# Substitutions in a minibinder against Helicobacter FliJ

The target is the flagellar protein FliJ from an unclassified Helicobacter.

Target sequence: MIKQLISLVKIAKQNVDLQEKSVQACASEIRLKFEYIDSLNYELQNADVPKSGSFKDYQSQKVYMQGFLYEIEKTYEEVALLKLKKKELEEVLKAFNIEYEKLKYIYDKESLRLKKEKESLEAKSLDSISNLLYANKGYNHEKNSTNSSM

Starting binder sequence: IEELIAELESNQAEIERLAAIAGELFTELSALKAEAEASGGGSDEQEEAMEAVRERMRENWIEALRLLRRNGELEKEIEALQ

All structures and binding effects described here, however plausible, are computed rather than measured.

## Isoleucine 21 to glutamate

Changing isoleucine 21 to glutamate in the binder's first helix is predicted to improve binding. Neither side chain touches the target consistently, but binder Leu68 gains contact with target Gln61, and binder Asn71 with target Tyr58, suggesting an indirect effect. This candidate becomes the reference, the best design so far, on which substitutions are made and judged.

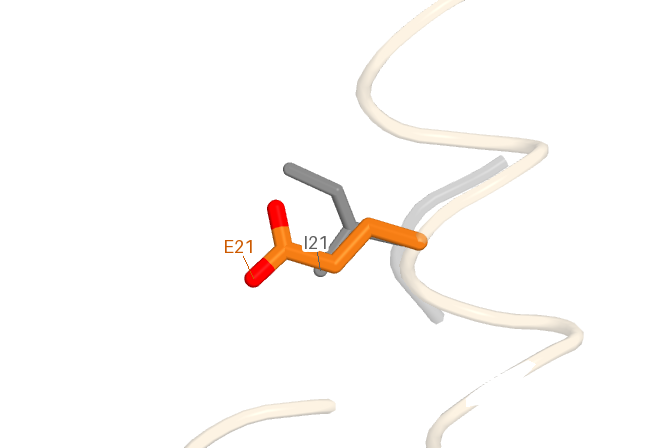
Isoleucine 21 to glutamate, with the old side chain gray and the new one orange; target residues, blue in close-ups, are too distant to appear. Here and below, any dashes link polar atoms that lie close in one sampled model; only those that persist from model to model count as bonds in the text.

## Lysine 76 to glutamine

Glutamine at position 76, in the second helix, leaves predicted binding about the same. Both side chains rest against target Phe55, a contact that apparently needs no positive charge. The reference keeps Lys76.

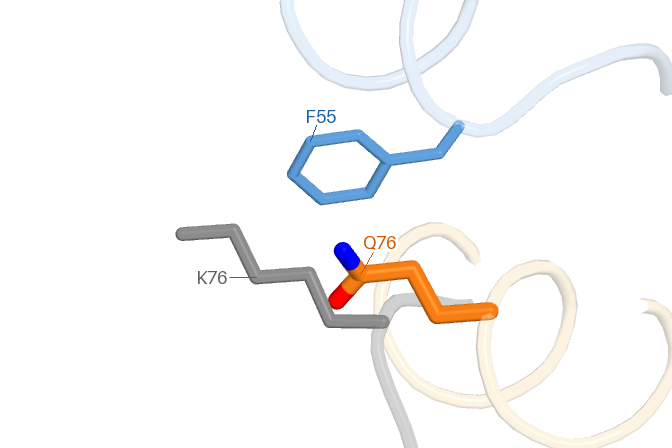
Lysine 76 to glutamine, beside target Phe55.

## Glutamate 51 to alanine, leucine 68 to glutamine and lysine 76 to arginine

Together these substitutions are strongly disfavored by the calculation and are dropped. In the reference, binder Glu51 touches target Phe34 and pairs with target Lys83, binder Leu68 meets target Gln61 and Met65, and binder Lys76 meets target Phe55. The candidate cannot be placed reliably. Losing a salt bridge and a nonpolar side chain could both contribute, but neither effect is isolated.

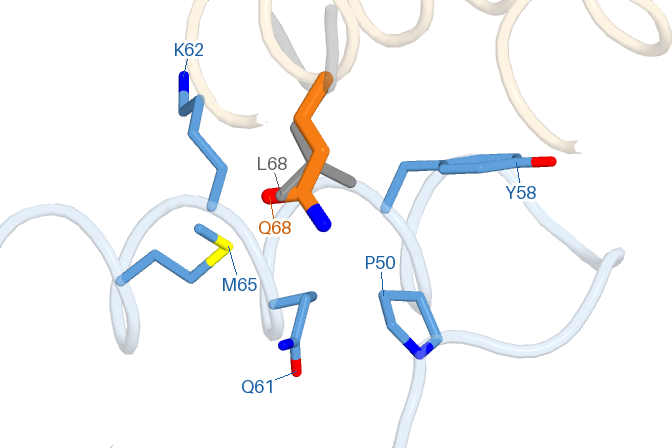
Leucine 68 to glutamine, overlaid on the reference pose near target Tyr58, Gln61, Lys62 and Met65.

## Arginine 54 to leucine

With leucine at position 54, the candidate is predicted to bind far more weakly. Binder Arg54 lies against target Phe34 and forms a salt bridge with target Asp38. Leucine offers nonpolar surface but no charge, which may explain why no dependable binding arrangement emerges. Arg54 stays.

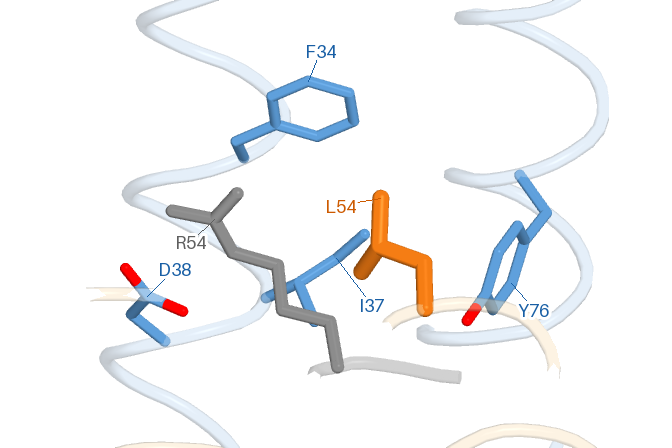
Arginine 54 to leucine, with target Phe34, Ile37, Asp38 and Tyr76.

## Phenylalanine 26 to methionine

Methionine at position 26 comes out level in the prediction. Like the ring it replaces, it reaches from the first helix to target Asn41 and Tyr42, so nonpolar bulk may matter more here than aromaticity. The reference retains Phe26.

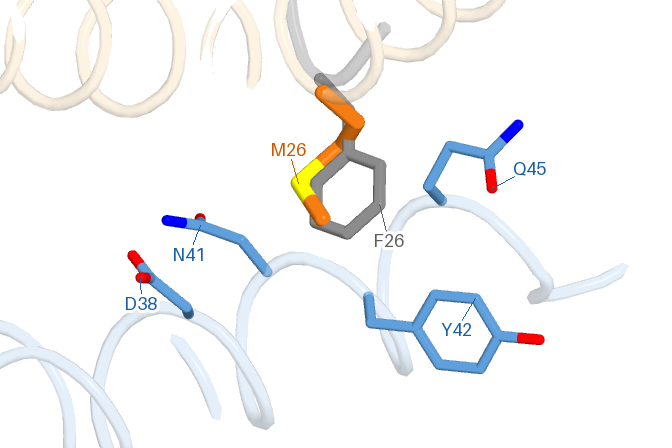
Phenylalanine 26 to methionine, with target Asp38, Asn41, Tyr42 and Gln45.

## Arginine 54 to glutamate

Glutamate at position 54 is predicted to impair binding severely and is not adopted. No trustworthy complex results. In the reference geometry, the substitution would turn attraction to target Asp38 into repulsion, a plausible cause.

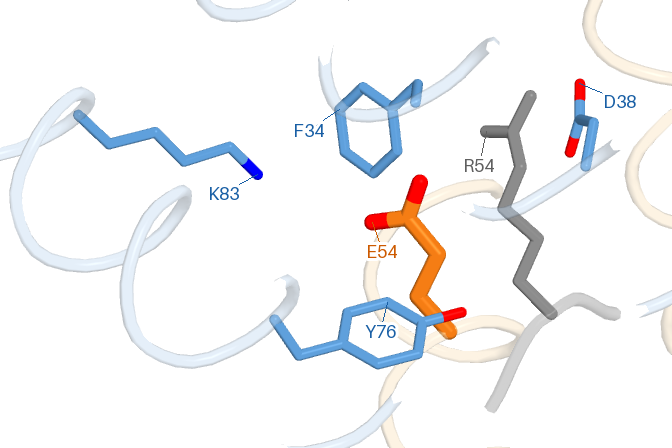
Arginine 54 to glutamate, with target Phe34, Asp38, Tyr76 and Lys83.

## Glutamate 55 to arginine

The calculation is essentially indifferent to arginine at position 55, and the reference stands. Either side chain only grazes target Tyr76, which probably explains why a charge reversal is tolerated right next to binder Arg54.

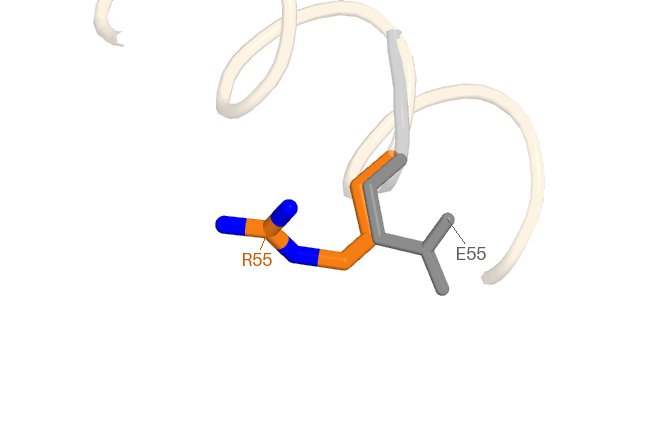
Glutamate 55 to arginine, with no target residue near enough to draw.

## Lysine 33 to glutamate

The candidate with glutamate at position 33 comes out far behind in the prediction. Binder Lys33 forms a salt bridge with target Asp38, whereas glutamate puts a like charge beside it. Binder Ile62 also loses contact with target Leu69. The target's aspartate appears to favor positive partners from both helices, and Lys33 is kept.

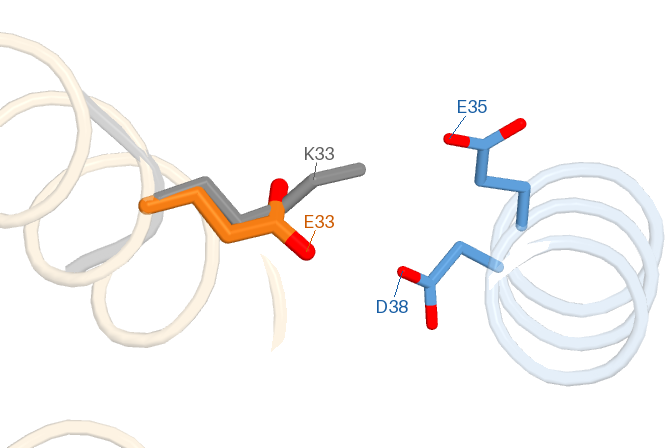
Lysine 33 to glutamate, near target Glu35 and Asp38.

## Lysine 33 to isoleucine, glutamate 51 to arginine and arginine 69 to isoleucine

This combination is predicted to bind more weakly and is set aside. The binder sits differently, without the salt bridges from its Lys33 and Glu51 to target Asp38 and Lys83. Binder Ile33 now meets target Leu18, and binder Arg51 pairs with target Glu88. Binder position 69, formerly at the fringe of target Lys62 and Gln66, brushes target Ile106. The new contacts apparently fail to compensate, though each substitution's share is unknown.

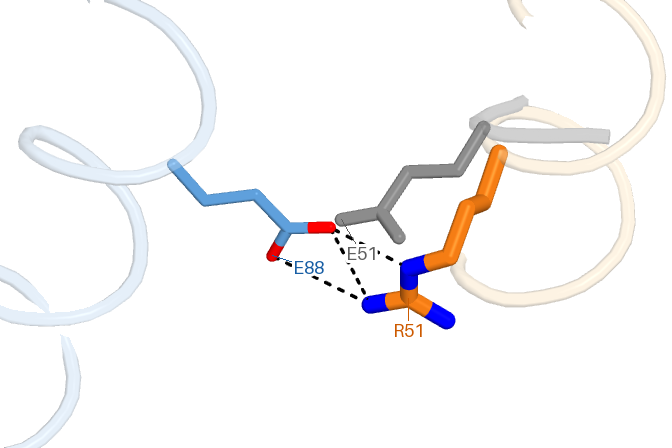
Glutamate 51 to arginine near target Glu88, with the earlier binder overlaid on the new pose.

## Arginine 54 to methionine, arginine 58 to asparagine and tryptophan 61 to threonine

These three substitutions are predicted to impair binding greatly, so the reference is unchanged. Besides Arg54, the binder gives up Arg58, which pairs with target Glu73 and leans on target Tyr76, and Trp61, which hydrogen-bonds to target Asn41 and covers target Leu44, Gln45 and Met65. No reliable placement is found. Losing Arg54 might suffice, so the result says little about the other two.

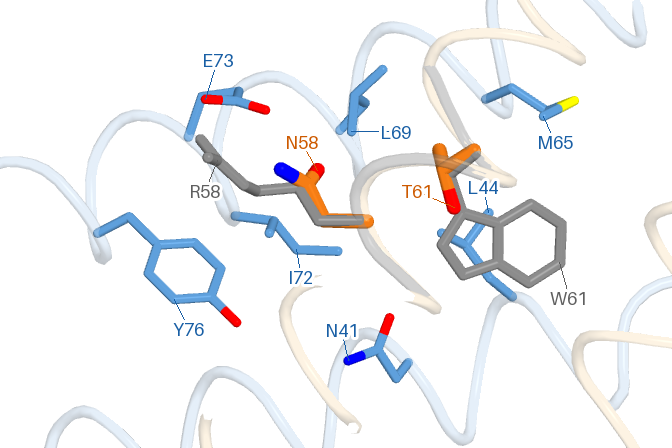
Tryptophan 61 to threonine and arginine 58 to asparagine, overlaid on the reference pose near target Asn41, Leu44, Met65, Glu73 and Tyr76.

## Arginine 54 to glutamine

Glutamine at position 54 is heavily disfavored by the calculation, and the binding geometry is again uncertain. Glutamine can form hydrogen bonds but cannot make a salt bridge with target Asp38. Since nonpolar, acidic and neutral polar replacements all fare badly, arginine's charge and reach probably matter. It remains in place.

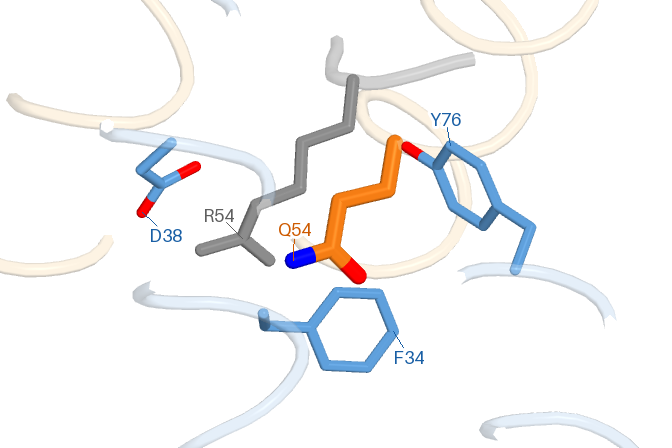
Arginine 54 to glutamine, with target Phe34, Asp38 and Tyr76.

## Glutamate 75 to glutamine

With glutamine at position 75, the candidate is predicted to bind more tightly and becomes the reference. Binder Gln75 keeps glutamate's contacts with target Phe55 and Tyr58, settles against target loop residues Gly53 and Ser54, and hydrogen-bonds to the Gly53 backbone. An amide can donate a hydrogen bond where a carboxylate cannot, a likely advantage beside this loop.

Elsewhere, binder Gln12 and Leu65 gain contacts with target Lys51 and Met65, respectively, and binder Glu79 hydrogen-bonds to the backbone of target Phe55. Binder Ile62 parts from target Leu69.

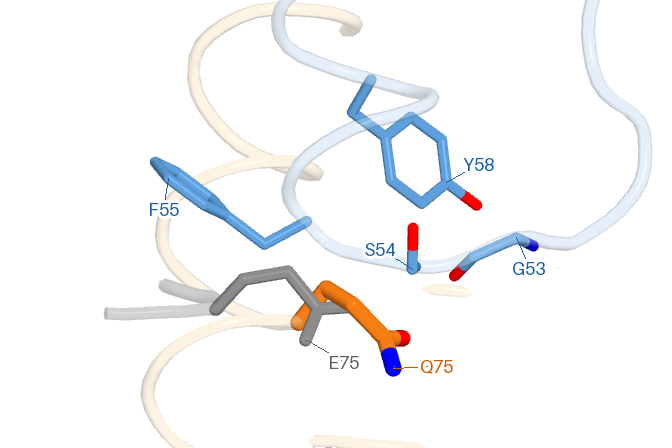
Glutamate 75 to glutamine, with target Gly53, Ser54, Phe55 and Tyr58.

## Leucine 29 to methionine, glutamate 55 to tryptophan and asparagine 71 to aspartate

This candidate falls far behind in the prediction and is discarded. Binder positions 29 and 55 still only skim target Asp38 and Tyr76, while position 71 trades packing against target Tyr58 for a salt bridge with target Lys62. Binder Ile15 and Lys33 gain packing on target Tyr58 and Asp38, respectively, but binder Gln12 leaves target Pro50 and Lys51, and binder Trp61 leaves target Gln45. These mixed changes point to no single cause.

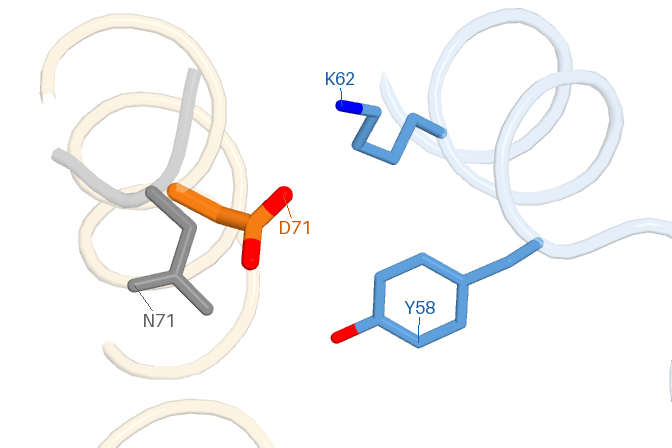
Asparagine 71 to aspartate near target Tyr58 and Lys62, with the earlier binder overlaid on the new pose.

## Glutamine 12 to threonine

Threonine at position 12 makes little difference to predicted binding. It preserves contact with target Lys51 but lacks glutamine's hydrogen bond to the backbone of target Pro50, which therefore seems dispensable. The reference keeps Gln12.

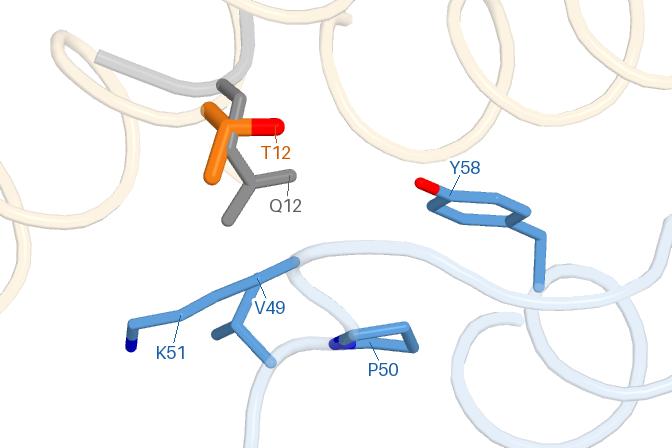
Glutamine 12 to threonine, with target Val49, Pro50, Lys51 and Tyr58.

## Tryptophan 61 to leucine

Leucine at position 61 is predicted to weaken binding sharply, and this candidate is not retained. Binder Trp61 hydrogen-bonds to target Asn41 and spans target Leu44, Gln45, Met65 and Leu69. With leucine, no convincing complex is obtained. The smaller side chain, unable to hydrogen-bond, may cover this patch inadequately in these surroundings.

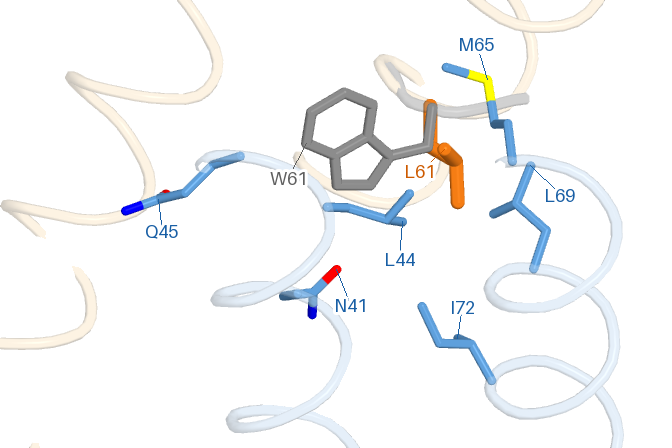
Tryptophan 61 to leucine, overlaid on the reference pose near target Asn41, Leu44, Gln45, Met65 and Leu69.

## Glycine 23 to serine

Serine at position 23 is neither favored nor disfavored by the calculation. Both residues make only marginal contact with target Gln45, so the hydroxyl seems to add little. Gly23 stays.

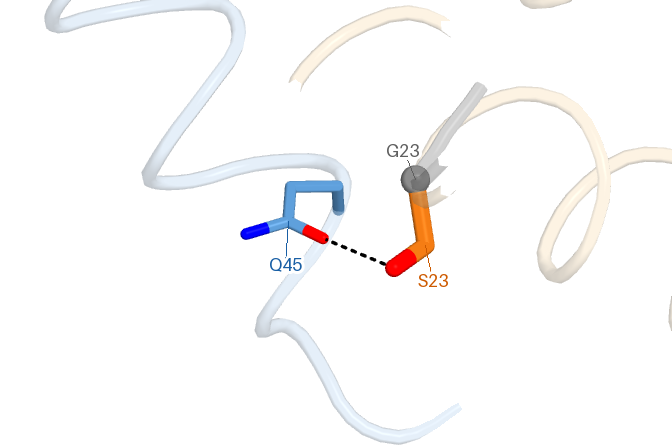
Glycine 23 to serine, beside target Gln45.

## Leucine 29 to aspartate

Much weaker binding is predicted with aspartate at position 29, so the reference keeps leucine. Binder Leu29 scarcely reaches target Asp38, and aspartate makes no stable target contact. However, binder Glu51 and Arg54 both lose their packing against target Phe34, and the salt bridge from Glu51 to target Lys83 disappears. A negative charge near target Asp38, or poorer packing between the binder's helices, may disturb this region.

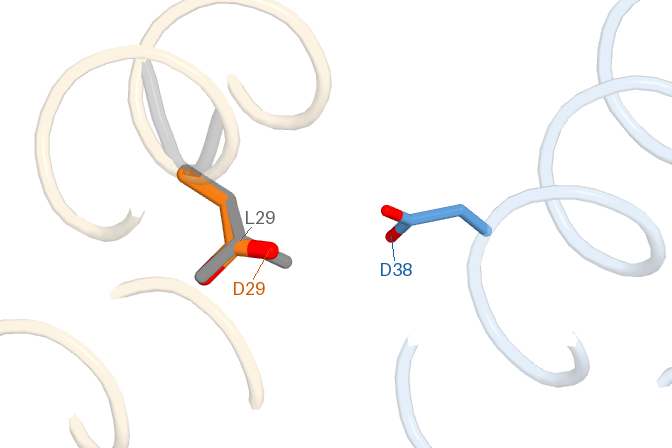
Leucine 29 to aspartate near target Asp38, with the earlier binder overlaid on the new pose.

## Tryptophan 61 to leucine, leucine 65 to isoleucine and arginine 69 to aspartate

The combination comes out ahead in the prediction, and all three substitutions are carried forward. Binder Leu61 gives up tryptophan's contacts with target Asn41 and Gln45 but still meets target Leu44, Met65 and Leu69. Binder Ile65 retains contact with target Met65, Gln66 and Leu69 while releasing target Lys62. Binder Asp69 lies against that lysine, as arginine did, and adds a salt bridge.

Binder Phe26 and Ile62 regain contact with target Asn41 and Leu69, respectively, and the backbone of binder Gly23 hydrogen-bonds to target Gln45. Binder Glu79 loses its bond to target Phe55.

Leu61 alone is strongly disfavored, so its effect depends on its neighbors. Complementing the charge of target Lys62 plausibly helps, but no candidate separates Asp69 from Ile65.

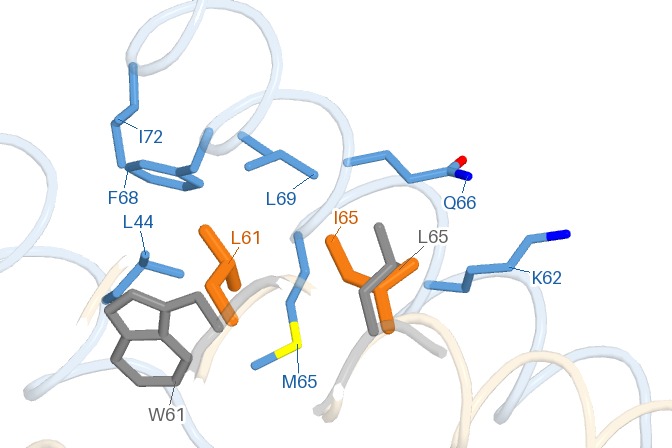
Tryptophan 61 to leucine and leucine 65 to isoleucine, with target Leu44, Lys62, Met65, Gln66 and Leu69.

## The resulting design

The best design overall carries Glu21, Leu61, Ile65, Asp69 and Gln75, and is predicted to bind far more tightly than the starting binder.

Final binder sequence: IEELIAELESNQAEIERLAAEAGELFTELSALKAEAEASGGGSDEQEEAMEAVRERMRENLIEAIRLLDRNGELQKEIEALQ

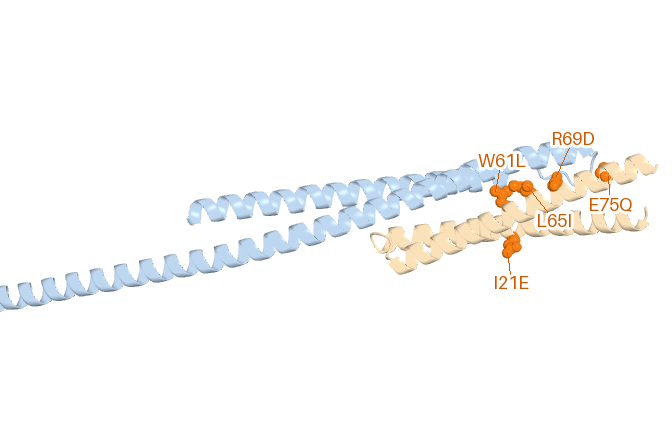
The final complex, with the target pale blue, the binder pale orange and side chains that differ from the start as orange spheres.

## What FliJ wants from a binder

The predictions favor long, positive side chains at binder positions 33 and 54, facing target Asp38, with binder Glu51 retained opposite target Phe34 and Lys83. They favor nonpolar residues at binder positions 61, 62 and 65 over the patch formed by target Leu44, Met65 and Leu69, and accept phenylalanine or methionine at binder position 26. Glutamine is preferred to glutamate at binder position 75, beside the target loop.

The calculations argue against replacing binder Arg54 or placing acids at binder positions 29 and 33. Leucine at position 61 is disfavored alone but favored together with binder Ile65 and Asp69, the latter pairing with target Lys62. The single substitutions tried at binder positions 12, 23, 55 and 76 offer no clear predicted gain.